The target was ribonuclease H from Anaerobutyricum, possibly a single domain of it: MEVHIYIGTDSKAPRVQPRKYGYVLACTLKGKLATKQGFKETTGTYNRATLEAITEAVARVVKPSEIHIHTENVLILTMLEENLDRWEQNGYVTTKGEPVANGDLWKQLKEKAGENLLLSEPGKHEYSMWIQEQLKRVTTNC

The starting binder was a nanobody, numbered here sequentially along the chain rather than by an antibody scheme: DVQLQASGGGSVQAGGSLRLSCVASQNDINFQSMGWYRQVPGSQRERVALILGKNIEYAGSVEGRFTISRDNAKNSIYLQMNNLKPEDSAVYYCRAAKSREYWGQGTQVTVSS

The predicted pose of the binder on its target:
Amino acid sequence: MEVHIYIGTDSKAPRVQPRKYGYVLACTLKGKLATKQGFKETTGTYNRATLEAITEAVARVVKPSEIHIHTENVLILTMLEENLDRWEQNGYVTTKGEPVANGDLWKQLKEKAGENLLLSEPGKHEYSMWIQEQLKRVTTNC
Amino acid sequence: DVQLQASGGGSVQAGGSLRLSCVASQNDINFQSMGWYRQVPGSQRERVALILGKNIEYAGSVEGRFTISRDNAKNSIYLQMNNLKPEDSAVYYCRAAKSREYWGQGTQVTVSS
Repeated sequence: MEVHIYIGTDSKAPRVQPRKYGYVLACTLKGKLATKQGFKETTGTYNRATLEAITEAVARVVKPSEIHIHTENVLILTMLEENLDRWEQNGYVTTKGEPVANGDLWKQLKEKAGENLLLSEPGKHEYSMWIQEQLKRVTTNC
Repeated sequence: DVQLQASGGGSVQAGGSLRLSCVASQNDINFQSMGWYRQVPGSQRERVALILGKNIEYAGSVEGRFTISRDNAKNSIYLQMNNLKPEDSAVYYCRAAKSREYWGQGTQVTVSS
């Protein structure tokens, strides 16, 4: 099955701070688009919030799927593409032997992915503006 | 880098059979996903058959006529196409993926009435 996950955050600031993130899961079922979404608050870096969103969305895929991950966070996608398999094999350590940043979430992501294929789709996407608007409403509604 | 070589296409009468083959240039990659796609000029590429881990899926239009198989020892996937119809005429592409996806160059299948 082909699944698309679209990620957004309210800030790309690299520092640890309170943040909001959201995601949209989309797939075609019997020729019809089906979507699910989630929005949460967290405290952490832009990279950590991106990873939380991806991990949460992947965990909601119930059928073995090819998952296309859409985010503007090119660094996270590069790590997913180039580093994650090696980190799983070496226990999530850098070449200097130190723990990988956000290694706990990278491990959870790999575990939740299971038999799913994860593919990178960098850049703005069709839900970018919609997610940004929803994140403003979450703050307002509290 | 990985190259996929697709072969086995050709011309056949309706009701006939063809067997497509796709061989990966490197055999040290354990692909998570392997499949066959087809494209008619001017249309979107469509998935025909997929192996994802232990799961196999087919497009409804080919169910019961096509069989995808995989030989890990030869780094190959196959598509056995039986009872071919004119609407099966297309360029067939093989695809393999793990953290990246790789595509074959395509092989033409032409089915005559």

The site lay across the target strands bearing Glu66 and Leu117, with neighbouring loops and helices. From the binder's CDR1, Gln32 reached the target's Glu115 and Leu117, and Ser33 reached Glu66. CDR2 lay mainly over the target's Pro64 to Glu66, while in CDR3, Arg95, Ala97 and Ser99 met the target's Glu66, Leu117 and Glu81, respectively. None of these binders was made or assayed; all structures and outcomes were computed.

The first variant was A97S, at a CDR3 alanine that rested against the target's Leu117. The predicted interface after A97S was far less stable, and the starting design remained the running best. The binder could not be placed reliably, so there were no new contacts to read, though a hydroxyl may have been poorly suited to lying against leucine.

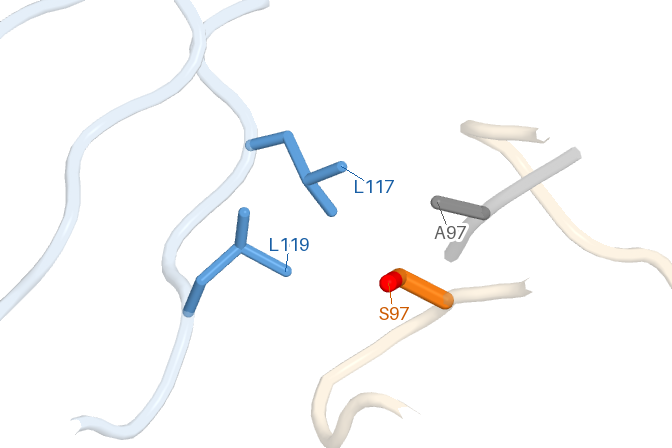
A97S beside target Leu117 and Leu119, with the old side chain in gray, the new one in orange and target residues in blue. Only one of the repeated predictions is pictured each time, with dashes for its possible hydrogen bonds; the text counts only contacts that most of the models share.

S33H replaced the CDR1 serine that hydrogen-bonded to the target's Glu66. On this prediction, the substitution would make binding much weaker. No dependable bound arrangement emerged; perhaps an imidazole ring needed more room than this position offered.

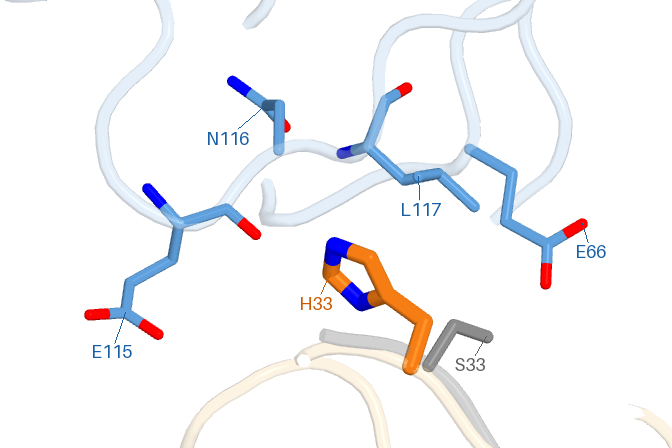
S33H with target Glu66, Glu115, Asn116 and Leu117.

A97V returned to the alanine against the target's Leu117. What it did, basically, was reduce predicted binding. The placement was again uncertain. Since a polar replacement and a larger nonpolar one had both lost ground, position 97 seemed to need something both small and nonpolar.

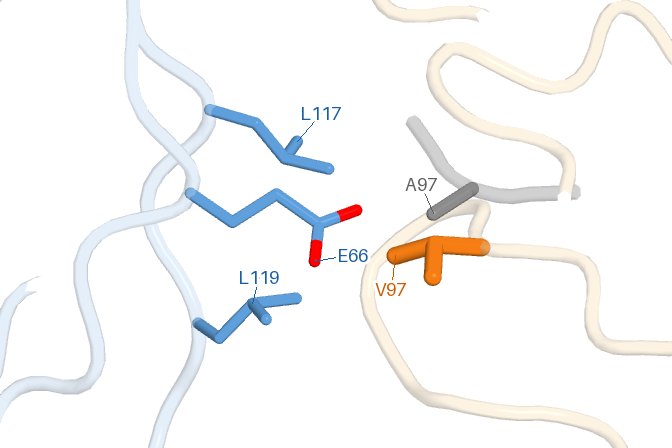
A97V with target Glu66, Leu117 and Leu119.

S99Y changed the CDR3 serine that lay against the target's Glu81 and hydrogen-bonded to its backbone. The modelled interface was plausibly more stable afterwards, and this variant became the running best. Tyr99 nestled against the target's Leu80, Glu81, Asp85 and Leu118, hydrogen-bonded to Asp85 and Lys110, and made main-chain hydrogen bonds with the backbone of Leu118 and Ser120. A ring tipped with a hydroxyl probably suited this mixture of leucines and charged groups. That apparently outweighed the losses in CDR2, where Leu50, Asn55 and Glu57 gave up contacts with the target's Glu66, Pro64 and Met1, respectively.

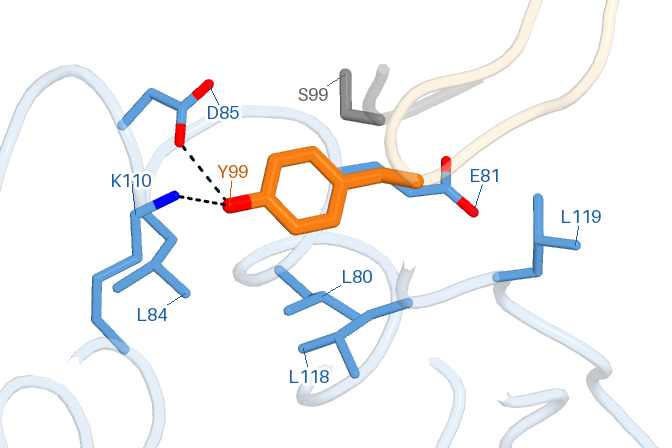
S99Y among target residues including Leu80, Glu81, Asp85, Lys110 and Leu118.

With Tyr99 carried forward, R95P removed the arginine that formed a salt bridge with the target's Glu66. The prediction was for weaker binding. Pro95 made no lasting contact, and the binder's Ser33 also lost its bond to Glu66, while Leu52 traded the target's Pro64 for Leu117. The missing charge pair was a likely cause, although proline could also have strained the base of CDR3.

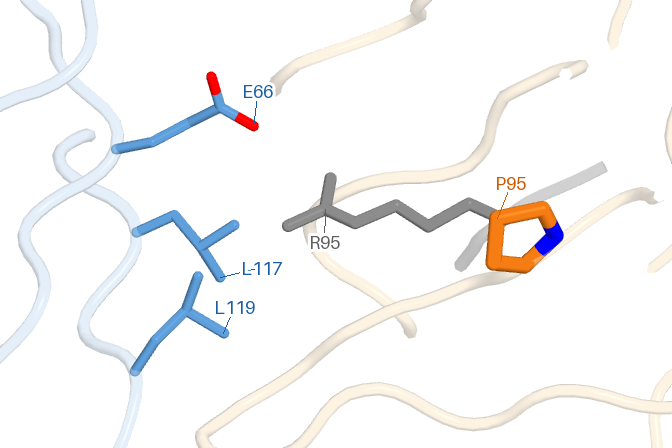
R95P with target Glu66, Leu117 and Leu119.

L52K+Y99R altered both the CDR2 leucine lying on the target's Pro64 and Ser65 and the tyrosine seated by Leu80, Asp85 and Leu118. The pair sharply reduced predicted binding, and no trustworthy complex was obtained. Putting positive charges in place of packing side chains may have been costly at either position, and their effects could not be separated.

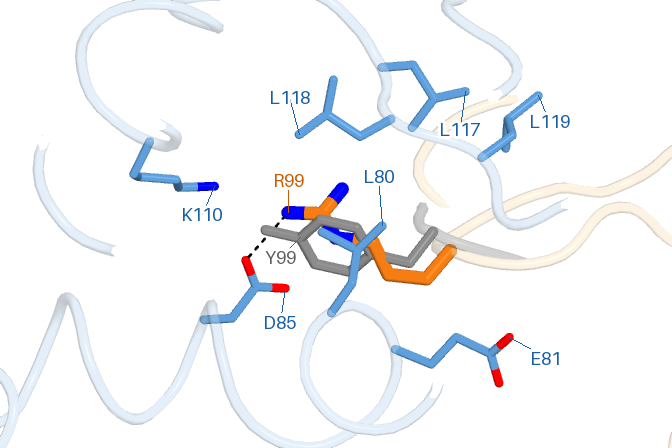
Y99R among target residues including Leu80, Asp85, Lys110 and Leu118.

In Q32K+Y99F, the outgoing glutamine had touched the target's Leu117 and bonded to the Glu115 backbone, while the tyrosine had bonded to Asp85 and Lys110. The computed interface was plausibly less stable than that of the running best. Lys32 bonded to the backbone of the target's Gly114 and Asn116 and lay along Glu115 to Leu117. Phe99 kept much of the ring packing but lost the hydrogen bonds to Asp85, Lys110 and the Leu118 backbone. This suggested a role for the tyrosine hydroxyl, though Lys32 may have shared the blame.

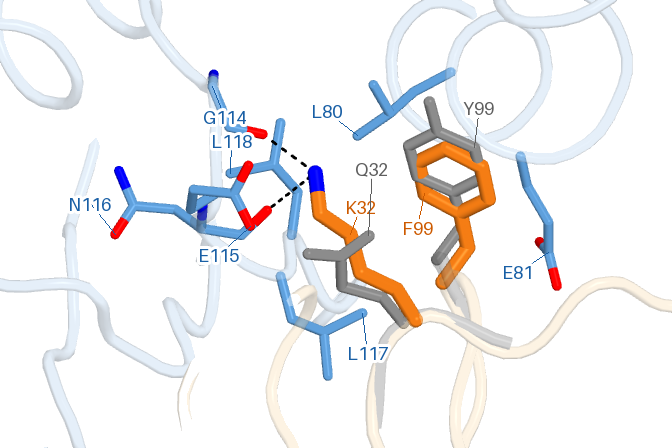
Q32K+Y99F with target Leu80, Glu81 and the stretch from Gly114 to Leu118.

Q32M+Y99F replaced the same glutamine, beside the target's Glu115 and Leu117, and the same tyrosine, bonded to Asp85 and Lys110. On this prediction, the pair would make binding far weaker than in the running best. The binder found no convincing position. Since only residue 32 differed from the preceding variant, methionine looked worse than lysine there, possibly because its side chain could not donate hydrogen bonds to the target backbone.

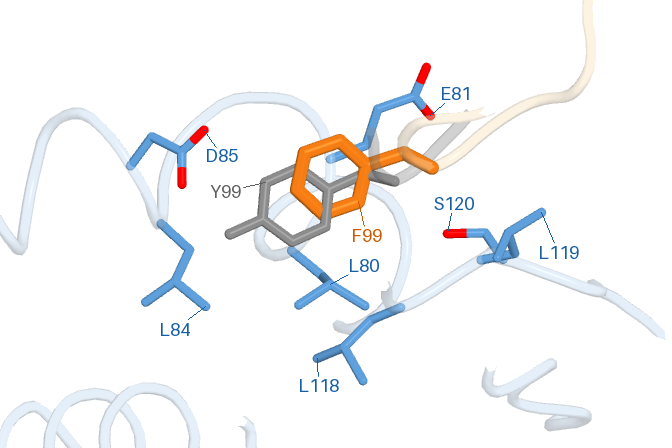
Y99F among target residues including Leu80, Glu81, Asp85 and Leu118.

Q32A+R95T shortened the glutamine at the target's Glu115 and Leu117 along with the arginine paired to Glu66. The computed effect was to reduce binding. Ala32 only grazed Leu117, and Thr95 held no stable contact. The binder's Ser33 again lost its bond to the target's Glu66, and the binder's Glu101 came near that same carboxylate. Lost polar contacts and repulsion between acids could both have contributed.

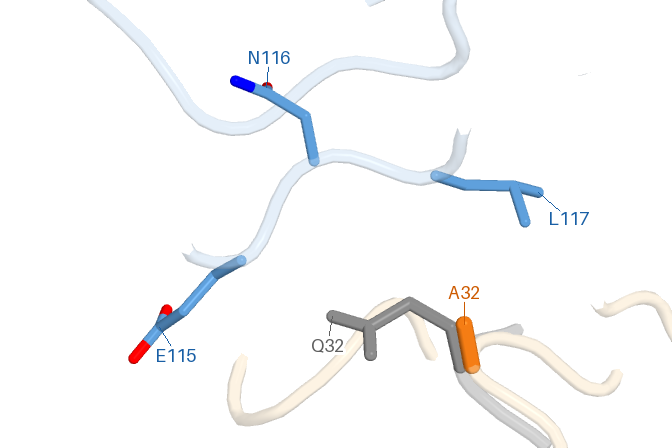
Q32A with target Glu115, Asn116 and Leu117.

S33A+G53N changed the serine bonded to the target's Glu66 and a CDR2 glycine that had no persistent contact. The predicted interface was more stable, and both substitutions joined Tyr99 in the running best. Ala33 leaned on the target's Leu117, and Asn53 lay against Glu115 and hydrogen-bonded to its backbone, although the binder's Leu52 came away from Pro64 and Ser65. Either substitution might have supplied the gain. The serine's hydrogen bond was evidently dispensable here, and the result fitted a preference for small residues at 33.

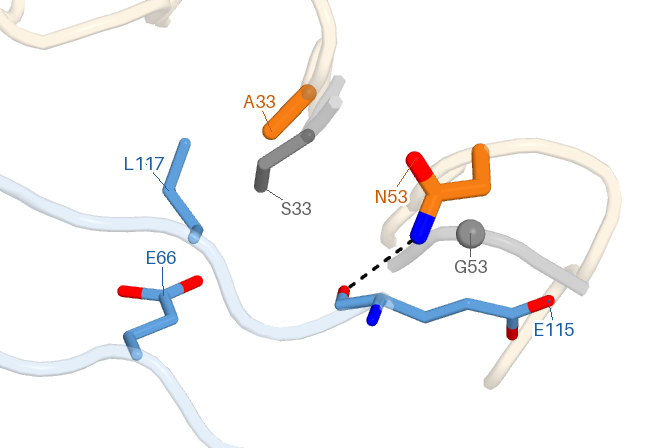
S33A+G53N with target Glu66, Glu115 and Leu117.

L50K+L52M replaced two CDR2 leucines that by then only brushed the target, Leu50 at Glu66 and Leu52 at Glu115 and Leu117. On this prediction, the pair would make binding stronger, and it was carried into the running best. Lys50 formed a salt bridge with the target's Glu66, alongside the binder's Arg95. Met52 settled on the target's Ser65 and Leu117, while Ala33 gave up its packing there. A complementary charge and a longer, more flexible nonpolar chain both made chemical sense, but neither was tried alone.

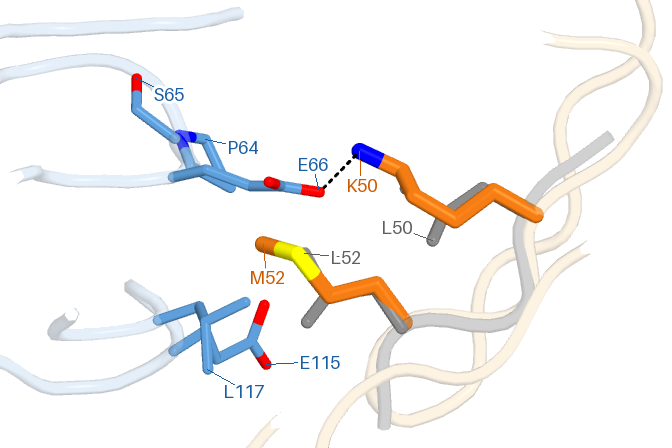
L50K+L52M with target Pro64, Ser65, Glu66, Glu115 and Leu117.

Q32Y+K98Y exchanged the glutamine, now bonded to the backbone of the target's Glu115 and Asn116 as well as touching Leu117, and a CDR3 lysine salt-bridged to Asp85. What the pair did, basically, was lower the expected affinity. Tyr32 made only glancing contact with Leu117, whereas Tyr98 hydrogen-bonded to Asp85 and lay against it and Leu117. The binder's Ala97 lost its packing. Fresh contacts from its Ala33, Met52 and Glu57 apparently did not repay the missing backbone bonds and charge pair.

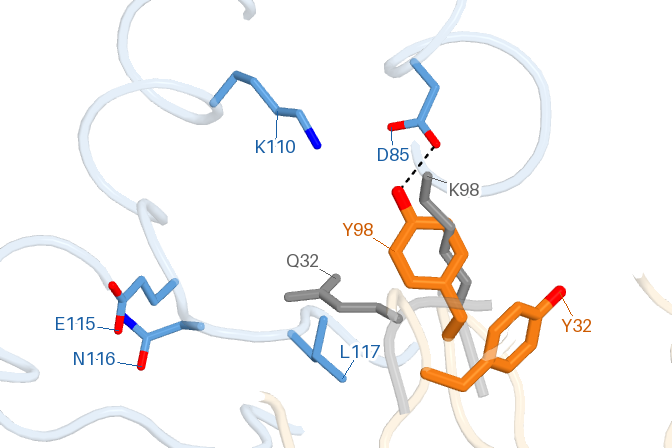
Q32Y+K98Y with target Asp85, Lys110, Glu115, Asn116 and Leu117.

Q32F+R95N replaced the glutamine that held the target's Glu115 to Leu117 stretch and the arginine that bridged to Glu66. The modelled interface was far less stable. Phe32 scarcely reached Leu117, Asn95 had no consistent partner, and Ala97 lost its packing. The binder's Arg47 and Arg100 found salt bridges with the target's Glu66 and Glu82, respectively, without rescuing the design. The original contacts were presumably worth more, though the contact changes did not fully explain so large a drop.

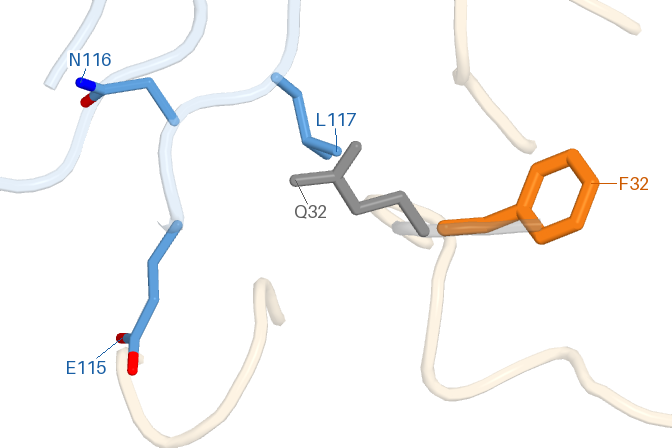
Q32F with target Glu115, Asn116 and Leu117.

Y99L+R100N changed the tyrosine bonded to the target's Asp85 and Lys110 and the neighbouring arginine, which rested on Glu81. Binding was predicted to be much weaker. Leu99 preserved the main-chain bonds and the packing against Leu80, Glu81 and Leu118, but engaged neither Asp85 nor Lys110. Asn100 hydrogen-bonded to Glu81. Farther off, the binder's Gln32 lost its bond to the target's Glu115, and Ala97 left Leu117. Nonpolar packing at 99 seemed insufficient, with the caveat that position 100 had also changed.

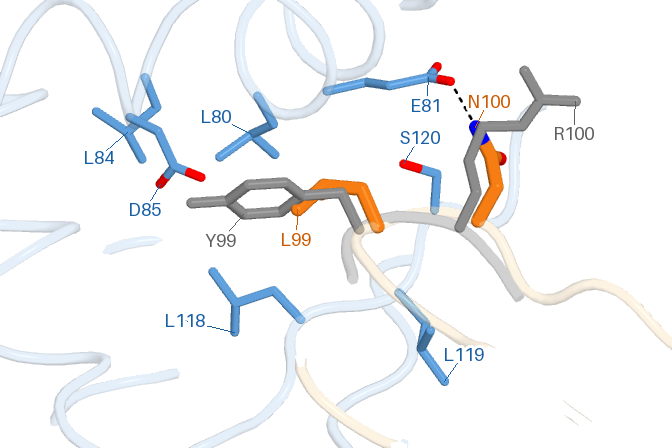
Y99L+R100N among target residues including Leu80, Glu81, Asp85, Leu118 and Ser120.

Y99R+R100K again replaced the tyrosine spanning the target's Asp85 and Lys110 and the arginine on Glu81. Its effect was to reduce predicted binding. Arg99 formed a salt bridge with Asp85, but brought its positive charge close to Lys110 and no longer held Leu118. Lys100 stayed against Glu81, and Ala97 lost its contact with Leu117. With opposite charges near each other on the target, a neutral hydroxyl probably served better than a cation that attracted one and repelled the other.

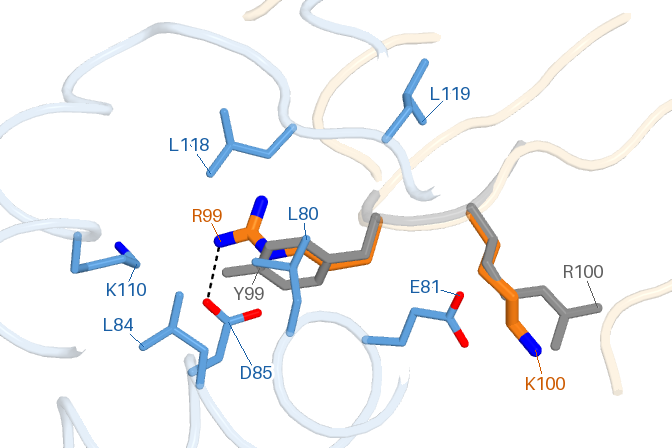
Y99R+R100K among target residues including Glu81, Asp85, Lys110 and Leu118.

N30S+Y99S changed a CDR1 asparagine with no regular target contact and restored serine in place of the tyrosine seated among the target's Leu80, Glu81, Asp85 and Leu118. The computed interface was plausibly less stable, and the running best stood. Ser30 likewise had no steady partner. Ser99 retained only packing against Glu81 and a main-chain bond to Ser120. The binder's Met52 gained the target's Pro64, but Ala97 lost Leu117. Removing the tyrosine was the likelier cause, given what S99Y alone had done.

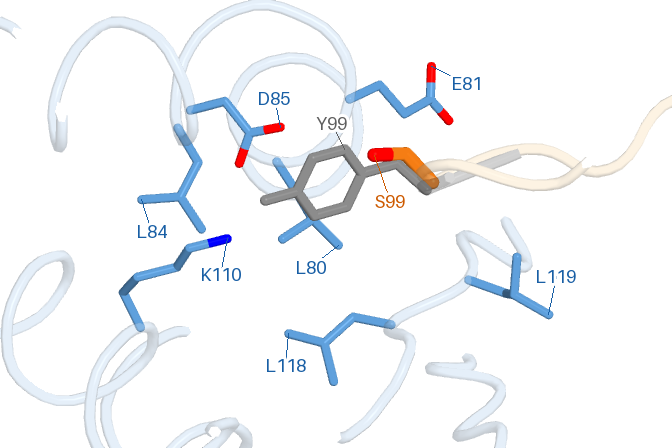
Y99S among target residues including Leu80, Glu81, Asp85, Lys110 and Leu118.

The best design overall carried S33A+L50K+L52M+G53N+S99Y, and was predicted to bind far better than the start, with a confidently modelled interface: DVQLQASGGGSVQAGGSLRLSCVASQNDINFQAMGWYRQVPGSQRERVAKIMNKNIEYAGSVEGRFTISRDNAKNSIYLQMNNLKPEDSAVYYCRAAKYREYWGQGTQVTVSS

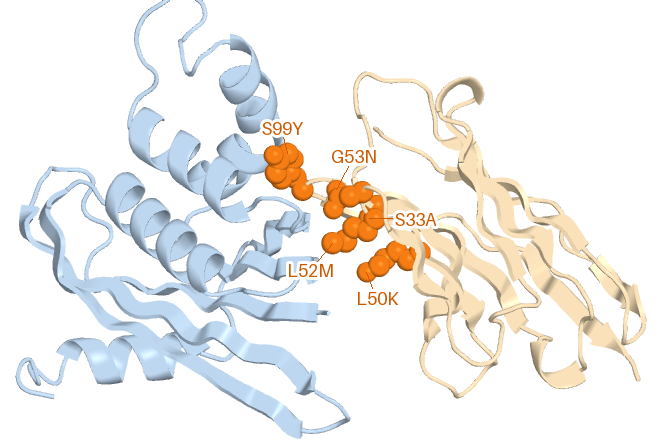
The whole final complex, with the target in pale blue, the binder in pale orange and the side chains that differ from the start as orange spheres.

Taken together, the predictions favored tyrosine at binder position 99, the only gain traced to a single substitution. Its ring lay against the target's Leu80 and Leu118, and its hydroxyl could serve both Asp85 and Lys110. They also favored positive side chains facing the target's acids, with Lys50 and Arg95 at Glu66 and Lys98 at Asp85. Around the target's Leu117, the preferred binder had a small, nonpolar Ala97, a small residue at 33 and a flexible Met52, while Gln32 and Asn53 offered amides to the nearby target backbone. Several of these preferences rested on paired substitutions and were correspondingly less certain. The predictions argued against bulk at 33 or 97, a hydroxyl at 97, nonpolar or aromatic residues at 32, giving up Arg95, and any residue at 99 that offered only packing or only polarity where tyrosine supplied both.